A binder for this site on a gammaproteobacterial glutathione S-transferase family protein must cover aromatic and aliphatic side chains, spread over helices and loops, while accommodating the polar and charged groups around them.

Target sequence: MVDGDVTVWDSLAICEYLNDTYLAGDAWPSEPKQKAKARSIANEMHSGFNALRNELPMNIRATRCLQLSDATKKDIKRIDEIWSQQMHEYDTADTGGWLFGTWSIADMMFAPVVMRFRTYGIIVSDASRRYMAHVTECPTMQRWIADALKETDIVDADEAGVEL

Starting minibinder, 73 residues: SSSSANIFMVGESEDEDGNDVYTFYFSKNGKTYRFVIYSNPDSIRMRLIDADTDEVLEEDASFSDLRRFLENQ

A model of the two together, with the target as the first chain:
């Protein structure tokens, strides 16, 4: 990606650039220990979970029961641990329901996983289900869900023999 | 609740011309937008789209255009 004399290749790098140039740095937690953890889990999501990415493709309308590999189950367990820990720590009467209380780049990076889990009916802890509900109830995410359902209807006509 | 400018990266794909495609959704003042970046080693193209109407607001959007919408919408 290029913006003037700036070149940015990577999706997480694009998020950091947007934060630094247009969001005043506010898309990370301000407390240094929390910021380090938020960057750590955002990078873990960005660079990892390949089995999950391959076995649970983005398909908002999918209702298929999938047999999951051990590698994918391990990825799911790790994400459930991440979400659960953050929700137990920050999902209180005084917080906004995001992974660090207020919205951050960590939430930006995990949004597709929330939708993958919703699509495939993945069973997670009660705390993680609360996080998933918070993300999906967000008006911005509701708009994306509506748009994705429209495109999935078109793509279903192209999927050879799976659901038709 | 949190900031009205919540942004979500919802898509990372490749189009038929071989461009990397990054899709972001964000909302400001009750309106929702898509910012779509098409990138390859030789070029970049960005679109700003009104997500409510699907109208392309800027066909060759820059990050300055996105900043303007985040500040003014």
């Amino acid at each position: 990606m290029v913006d003037g004399d700036v070149t940015v290749w990577d999706s997480l790098a694009i998020c950091e650039y947007l934060n630094d140039t247009y969001l005043a740095g506010d898309a990370w937690p301000s407390e240094p220990k929390q910021k380090a953890k938020a960057r750590s889990i955002a990078n873990e999501m960005h660079s990892g979970f390949n089995a999950l990415r391959n076995e649970l493709p983005m398909n908002i309308r999918a209702t298929r029961c999938l047999q999951l590999s051990d590698a994918t189950k391990k990825d799911i367990k790790r994400i459930d641990e991440i979400w659960s820990q953050q929700m137990h720590e920050y999902d209180t009467a005084d917080t906004g329901g995001w992974l660090f209380g207020t919205w951050s780049i960590a939430d930006m990076m995990f949004a597709p996983v929330v939708m993958r889990f919703r699509t495939y009916g993945i069973i997670v802890s009660d705390a993680s289900r609360r996080y998933m509900a918070h993300v999906t109830e967000c008006p911005t995410m509701q708009r994306w869900i509506a748009d994705a359902l429209k495109e999935t209807d078109i793509v279903d006509a192209d999927e050879a023999g799976v659901e038709l | 609740s949190s900031s009205s400018a919540n942004i979500f990266m919802v898509g990372e794909s490749e189009d038929e011309d071989g461009n990397d495609v990054y899709t972001f959704y964000f909302s400001k003042n009750g309106k929702t937008y898509r910012f779509v970046i098409y990138s390859n080693p030789d070029s970049i193209r960005m679109r700003l789209i009104d997500a409510d109407t699907d109208e392309v607001l800027e066909e060759d959007a820059s990050f300055s255009d996105l900043r303007r919408f985040l500040e003014n919408q």

All structures and changes in binding described here come from computation, not experiment. Mutations always refer to the binder, and the starting design is the first running best.

## Mutant 1

In S4->Y + N6->K + I44->T, loop residue S4 initially has no stable partner, N6 rests on target W103, and strand residue I44 meets target M1 and V2. The combination appears beneficial to predicted binding and is carried forward. Y4 reaches target L23 and D26, K6 adds target W98, and T44 hydrogen-bonds to the backbone of target V2. Broader loop packing and the new bond may both contribute.

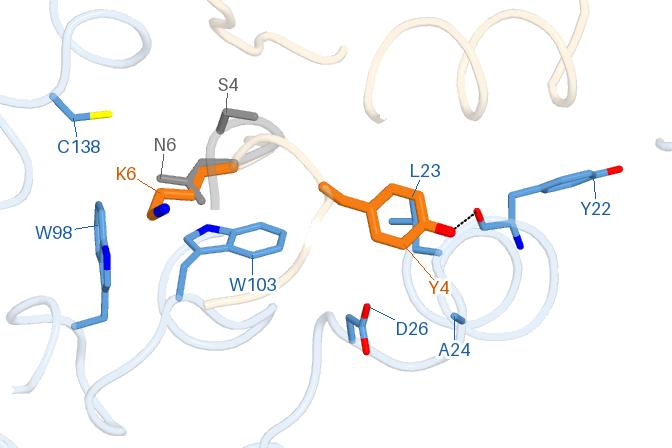
N6->K and S4->Y (old side chains gray, new orange) with target L23, D26, W98 and W103 (blue). Dashes in these pictures mark polar contacts in a single prediction; only those that persist from model to model count as bonds in the text.

## Mutant 2

S1->R + Y25->F changes the free N-terminal residue and a strand tyrosine that lies against target R143, W144 and D147, hydrogen-bonding to the last. The variant's modelled grip loosens, and it is dropped. R1 finds no partner, while F25 keeps the packing without the bond, making the missing hydroxyl the likelier cause.

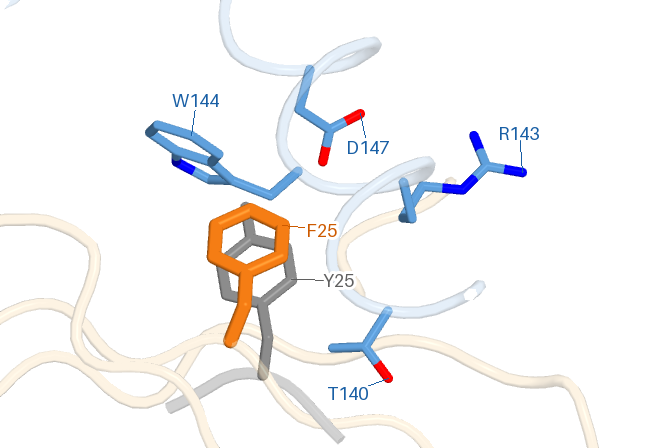
Y25->F with target R143, W144 and D147.

## Mutant 3

S2->N replaces a loop serine touching target D26. Predicted affinity is about the same, so the running best stands. N2 gives up that contact, which presumably contributes little.

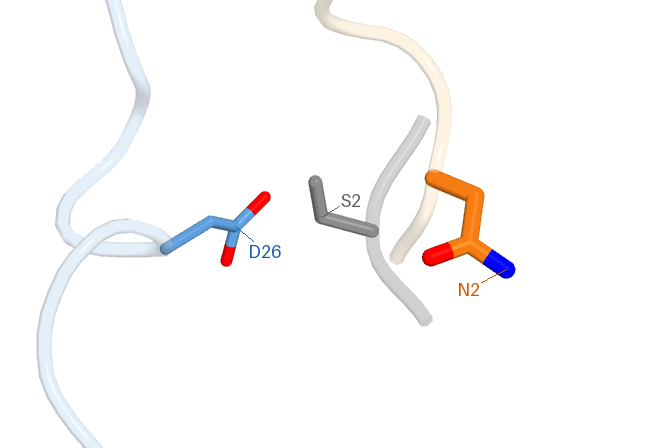
S2->N beside target D26.

## Mutant 4

E12->K reverses the charge of a strand residue that grazes target S11. It appears inconsequential for computed binding and is not kept. K12 has no lasting contact, and binder I7 and F8 lose some packing without evident cost.

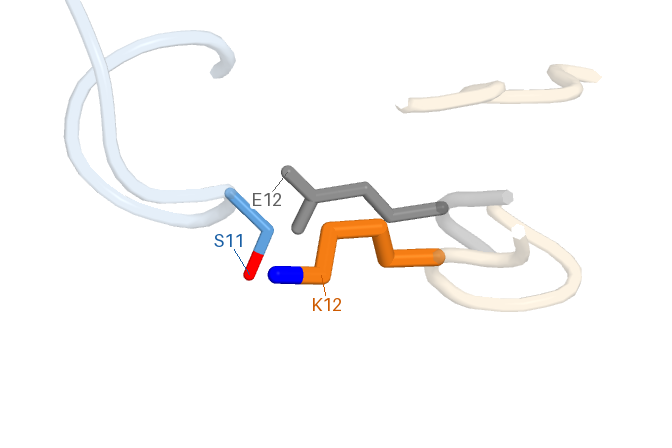
E12->K beside target S11.

## Mutant 5

M9->L + S43->R alters two strands, where M9 contacts target S11 and M108 and S43 is unengaged. The predicted grip tightens, and both mutations are retained. L9 keeps only target M108, and R43 just brushes target T7. These contacts do not explain the gain.

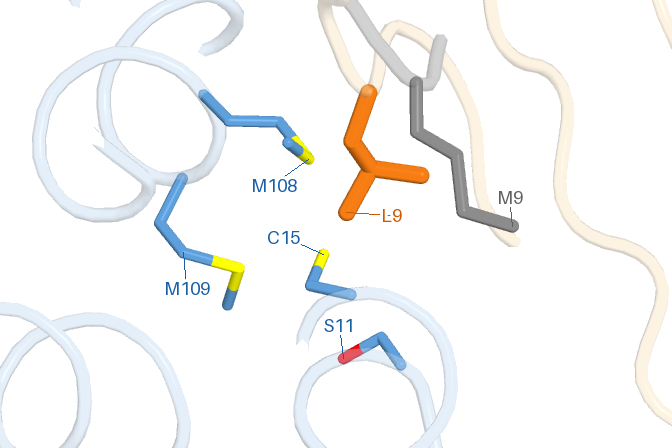
M9->L with target S11, C15, M108 and M109.

## Mutant 6

A5->P changes a loop residue with no regular target contact. Computed affinity is lower than that of the running best, so alanine stays. P5 touches target L23, but binder F24 leaves target M108. Proline may restrict the loop's backbone unfavorably.

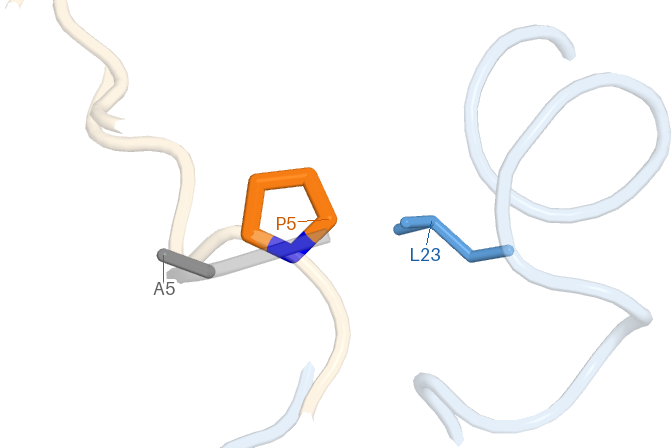
A5->P beside target L23.

## Mutant 7

V10->L lengthens a first-strand side chain resting on target W144. It appears strongly beneficial to predicted binding and joins the running best. L10 spans target P112, M141 and W144, and binder L66 gains target L18. Leucine's extra reach probably fills a hydrophobic recess that valine leaves partly empty.

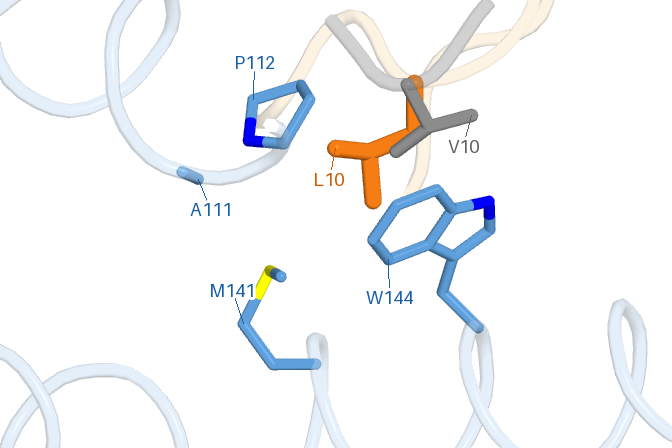
V10->L with target A111, P112, M141 and W144.

## Mutant 8

E12->L + S64->Y replaces a glutamate now hydrogen-bonded to target S11 and a helix serine skimming target Y22. The modelled grip loosens sharply, and the pair is discarded. L12 disengages, Y64 scarcely reaches target D3, and binder L10 loses target P112. Since lysine was tolerated at position 12 earlier, the bulky tyrosine or disturbed packing may matter more than the lost bond.

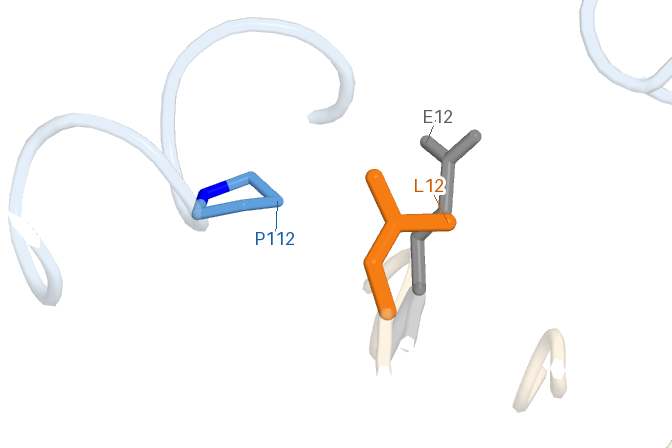
E12->L with target P112, the old binder overlaid on the new pose.

## Mutant 9

In I7->F + T44->Y + F63->I, loop residue I7 starts on target W103, T44 on target M1 and V2, and helix residue F63 among target M1, D3, Y17, L18 and Y22. Predicted affinity is far lower, and none is kept. F7 moves to target L18, Y22 and L23, Y44 loses the backbone hydrogen bond, and I63 retains only target D3 and Y17, though its backbone bonds to the former. Any of these rearrangements could be responsible.

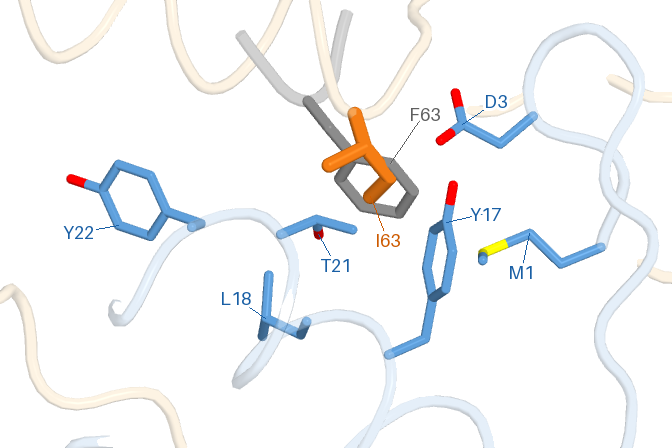
F63->I with target M1, D3, Y17, L18 and Y22.

## Mutant 10

Y25->I + T44->Y replaces residues hydrogen-bonded to target D147 and the target V2 backbone, respectively. The pair appears highly detrimental to computed binding and is rejected. I25 contacts target T140 and W144, and Y44 covers target M1, V2 and T7, but both bonds vanish. The new contacts seemingly cannot compensate for losing well-placed hydroxyls.

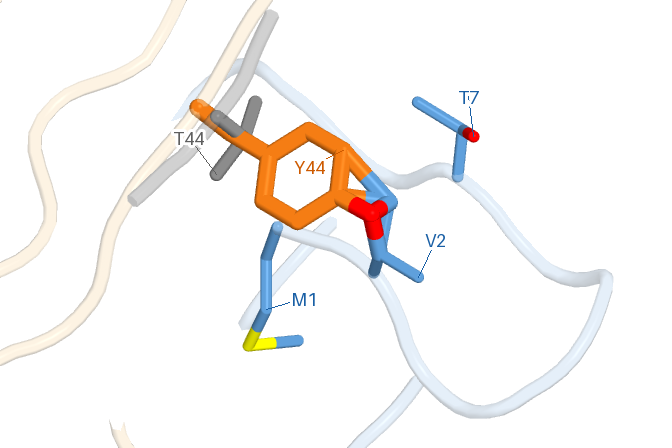
T44->Y with target M1, V2 and T7, the old binder overlaid on the new pose.

## Mutant 11

F8->M removes a first-strand ring nestled among target W98, W103, A111, C138, T140 and M141. The predicted grip loosens greatly, so phenylalanine remains. M8 reaches only target W98 and T140. A slender, flexible chain probably cannot fill this tryptophan-lined pocket as a broad, rigid ring does.

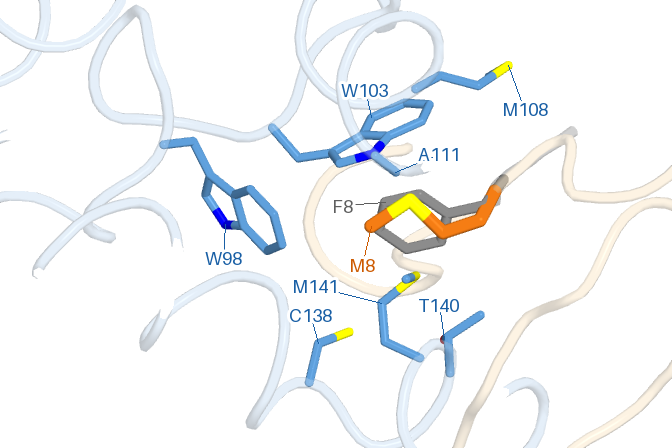
F8->M with target W98, W103, A111, C138, T140 and M141.

## Mutant 12

Y4->L replaces the loop tyrosine lying on target L23 and D26. Modelled affinity is much lower than that of the running best, which stands. L4 keeps only target D26, while binder L70 loses target L23 and binder F63 loses target Y17. The ring may both cover target L23 and help seat the binder's helix.

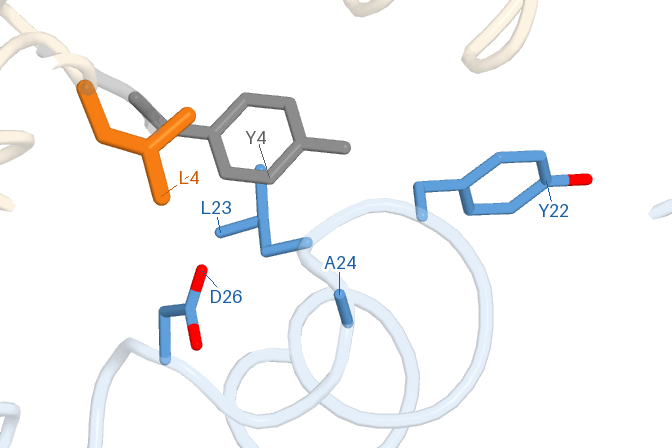
Y4->L with target Y22, L23, A24 and D26.

## Mutant 13

F8->V + L9->Y + Y25->F changes the pocket-filling ring, the leucine on target M108 and the tyrosine bonded to target D147. The set appears severely detrimental to predicted binding and is dropped. V8 touches only target T140, Y9 adds target S11, and F25 lacks the hydrogen bond. The vacated pocket is a likely cause given mutant 11, although the effects are not separated here.

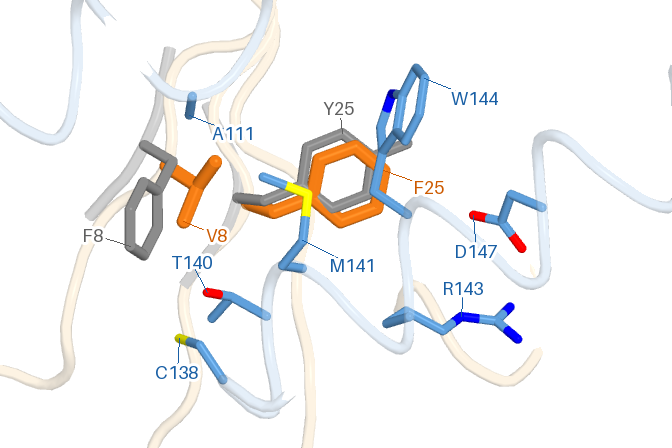
F8->V and Y25->F with target T140, M141, R143, W144 and D147.

## Mutant 14

In I7->M + L10->V + S39->A, I7 begins on target W103, L10 on target P112, M141 and W144, and strand residue S39 bonded to the target M1 backbone. The computed grip loosens, leaving the running best unchanged. In a shifted pose, M7 adds target L18 and M108, V10 holds only target W144, and A39 trades its hydrogen bond for contact with target W9. Undoing mutant 7 plausibly accounts for part of the decline.

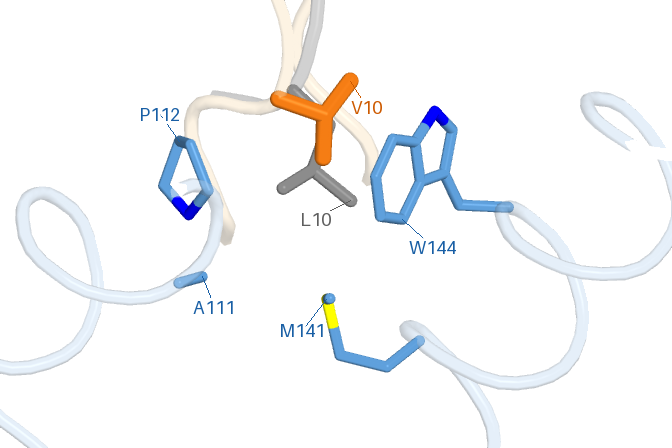
L10->V with target A111, P112, M141 and W144.

## Mutant 15

K6->D replaces the loop lysine stretched across target W98 and W103. Predicted affinity is lower, and lysine is retained. D6 touches only target W103, as the original asparagine did, and the binder's helix loses contacts with target Y17, L18 and L23. Lysine's long aliphatic stem likely suits the paired tryptophans, though charge may also matter.

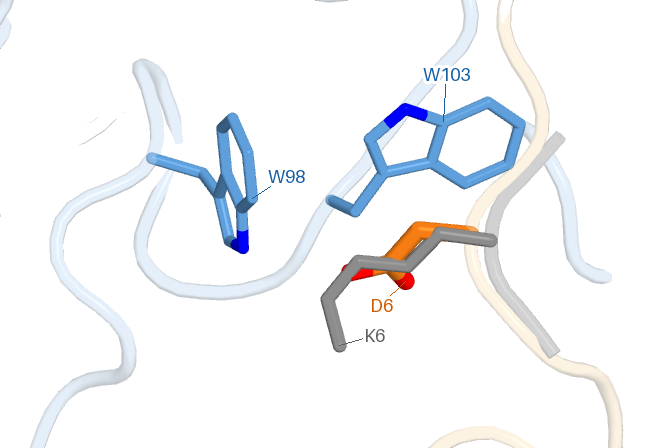
K6->D with target W98 and W103.

## Mutant 16

I7->V + Y25->R changes the isoleucine on target W103 and the tyrosine engaging target R143, W144 and D147. The pair appears very detrimental to modelled binding and is discarded. The binder cannot be placed reliably, so contacts offer no explanation. Repulsion between R25 and target R143 is only a possibility.

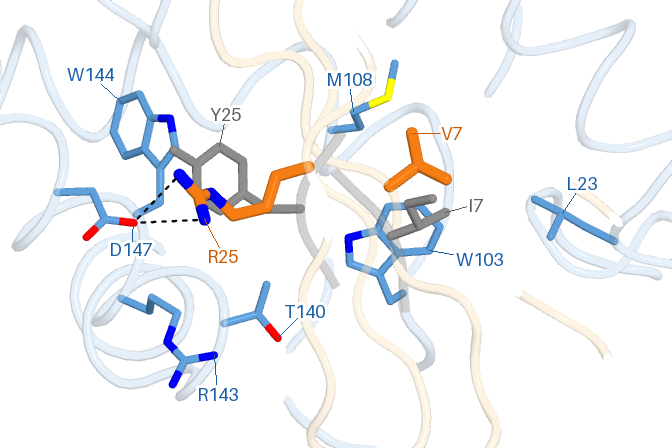
Y25->R and I7->V with target W103, M108, R143, W144 and D147.

## Mutant 17

I7->M + L10->V + T32->I alters I7 on target W103, L10 in its hydrophobic recess, and strand residue T32 on target R143. The predicted grip loosens markedly, and the set is not kept. M7 adds target M108 and I32 adds target P139 and T140, but V10 retreats to target W144 alone and binder S27 loses its hydrogen bonds to target T140. These losses probably outweigh the added packing.

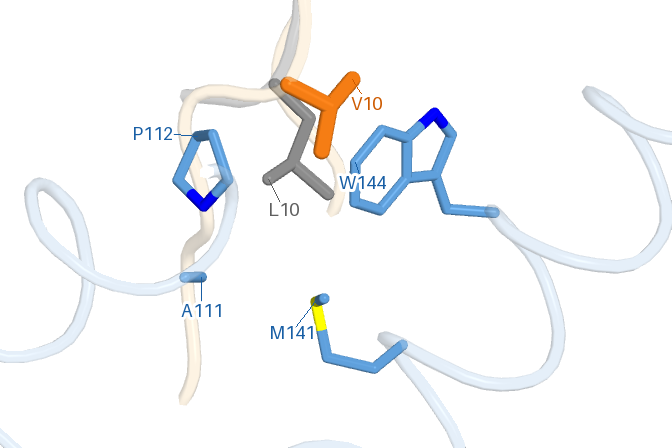
L10->V beside target P112, M141 and W144.

## Final design

The best design overall is mutant 7, which carries S4->Y + N6->K + M9->L + V10->L + S43->R + I44->T. It is predicted to bind far better than the start, through a confidently modelled interface.

Final sequence: SSSYAKIFLLGESEDEDGNDVYTFYFSKNGKTYRFVIYSNPDRTRMRLIDADTDEVLEEDASFSDLRRFLENQ

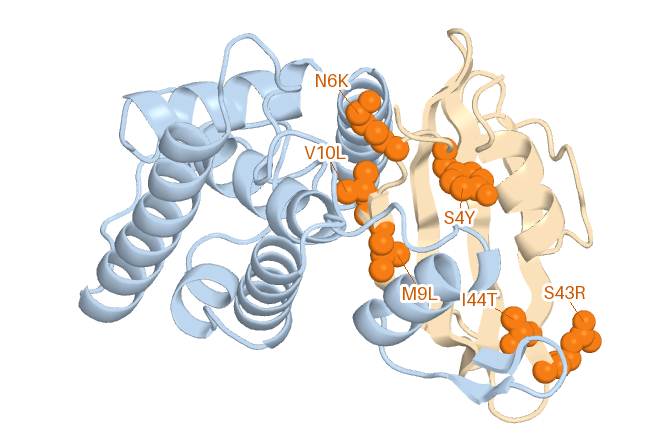
The final complex, with the target pale blue, the binder pale orange and side chains that differ from the start as orange spheres.

## What the predictions favor

The predictions favor a hydrophobic core on the binder's first strand: an aromatic ring at position 8 for the pocket beside target W98 and W103, and leucine at 10 to reach target P112, M141 and W144. In the preceding loop they prefer tyrosine at 4, over target L23, and lysine at 6, along the tryptophans. Single mutations support each of these choices.

Evidence from combined mutations, which is less certain, favors a large aromatic at binder position 63 and hydroxyls at 25, 39 and 44, directed respectively to target D147 and the backbones of target M1 and V2. The changes to avoid are slimmer or shorter side chains at 4, 8 or 10, proline at 5, aspartate at 6, and probably any exchange of those hydrogen bonds for extra nonpolar contact.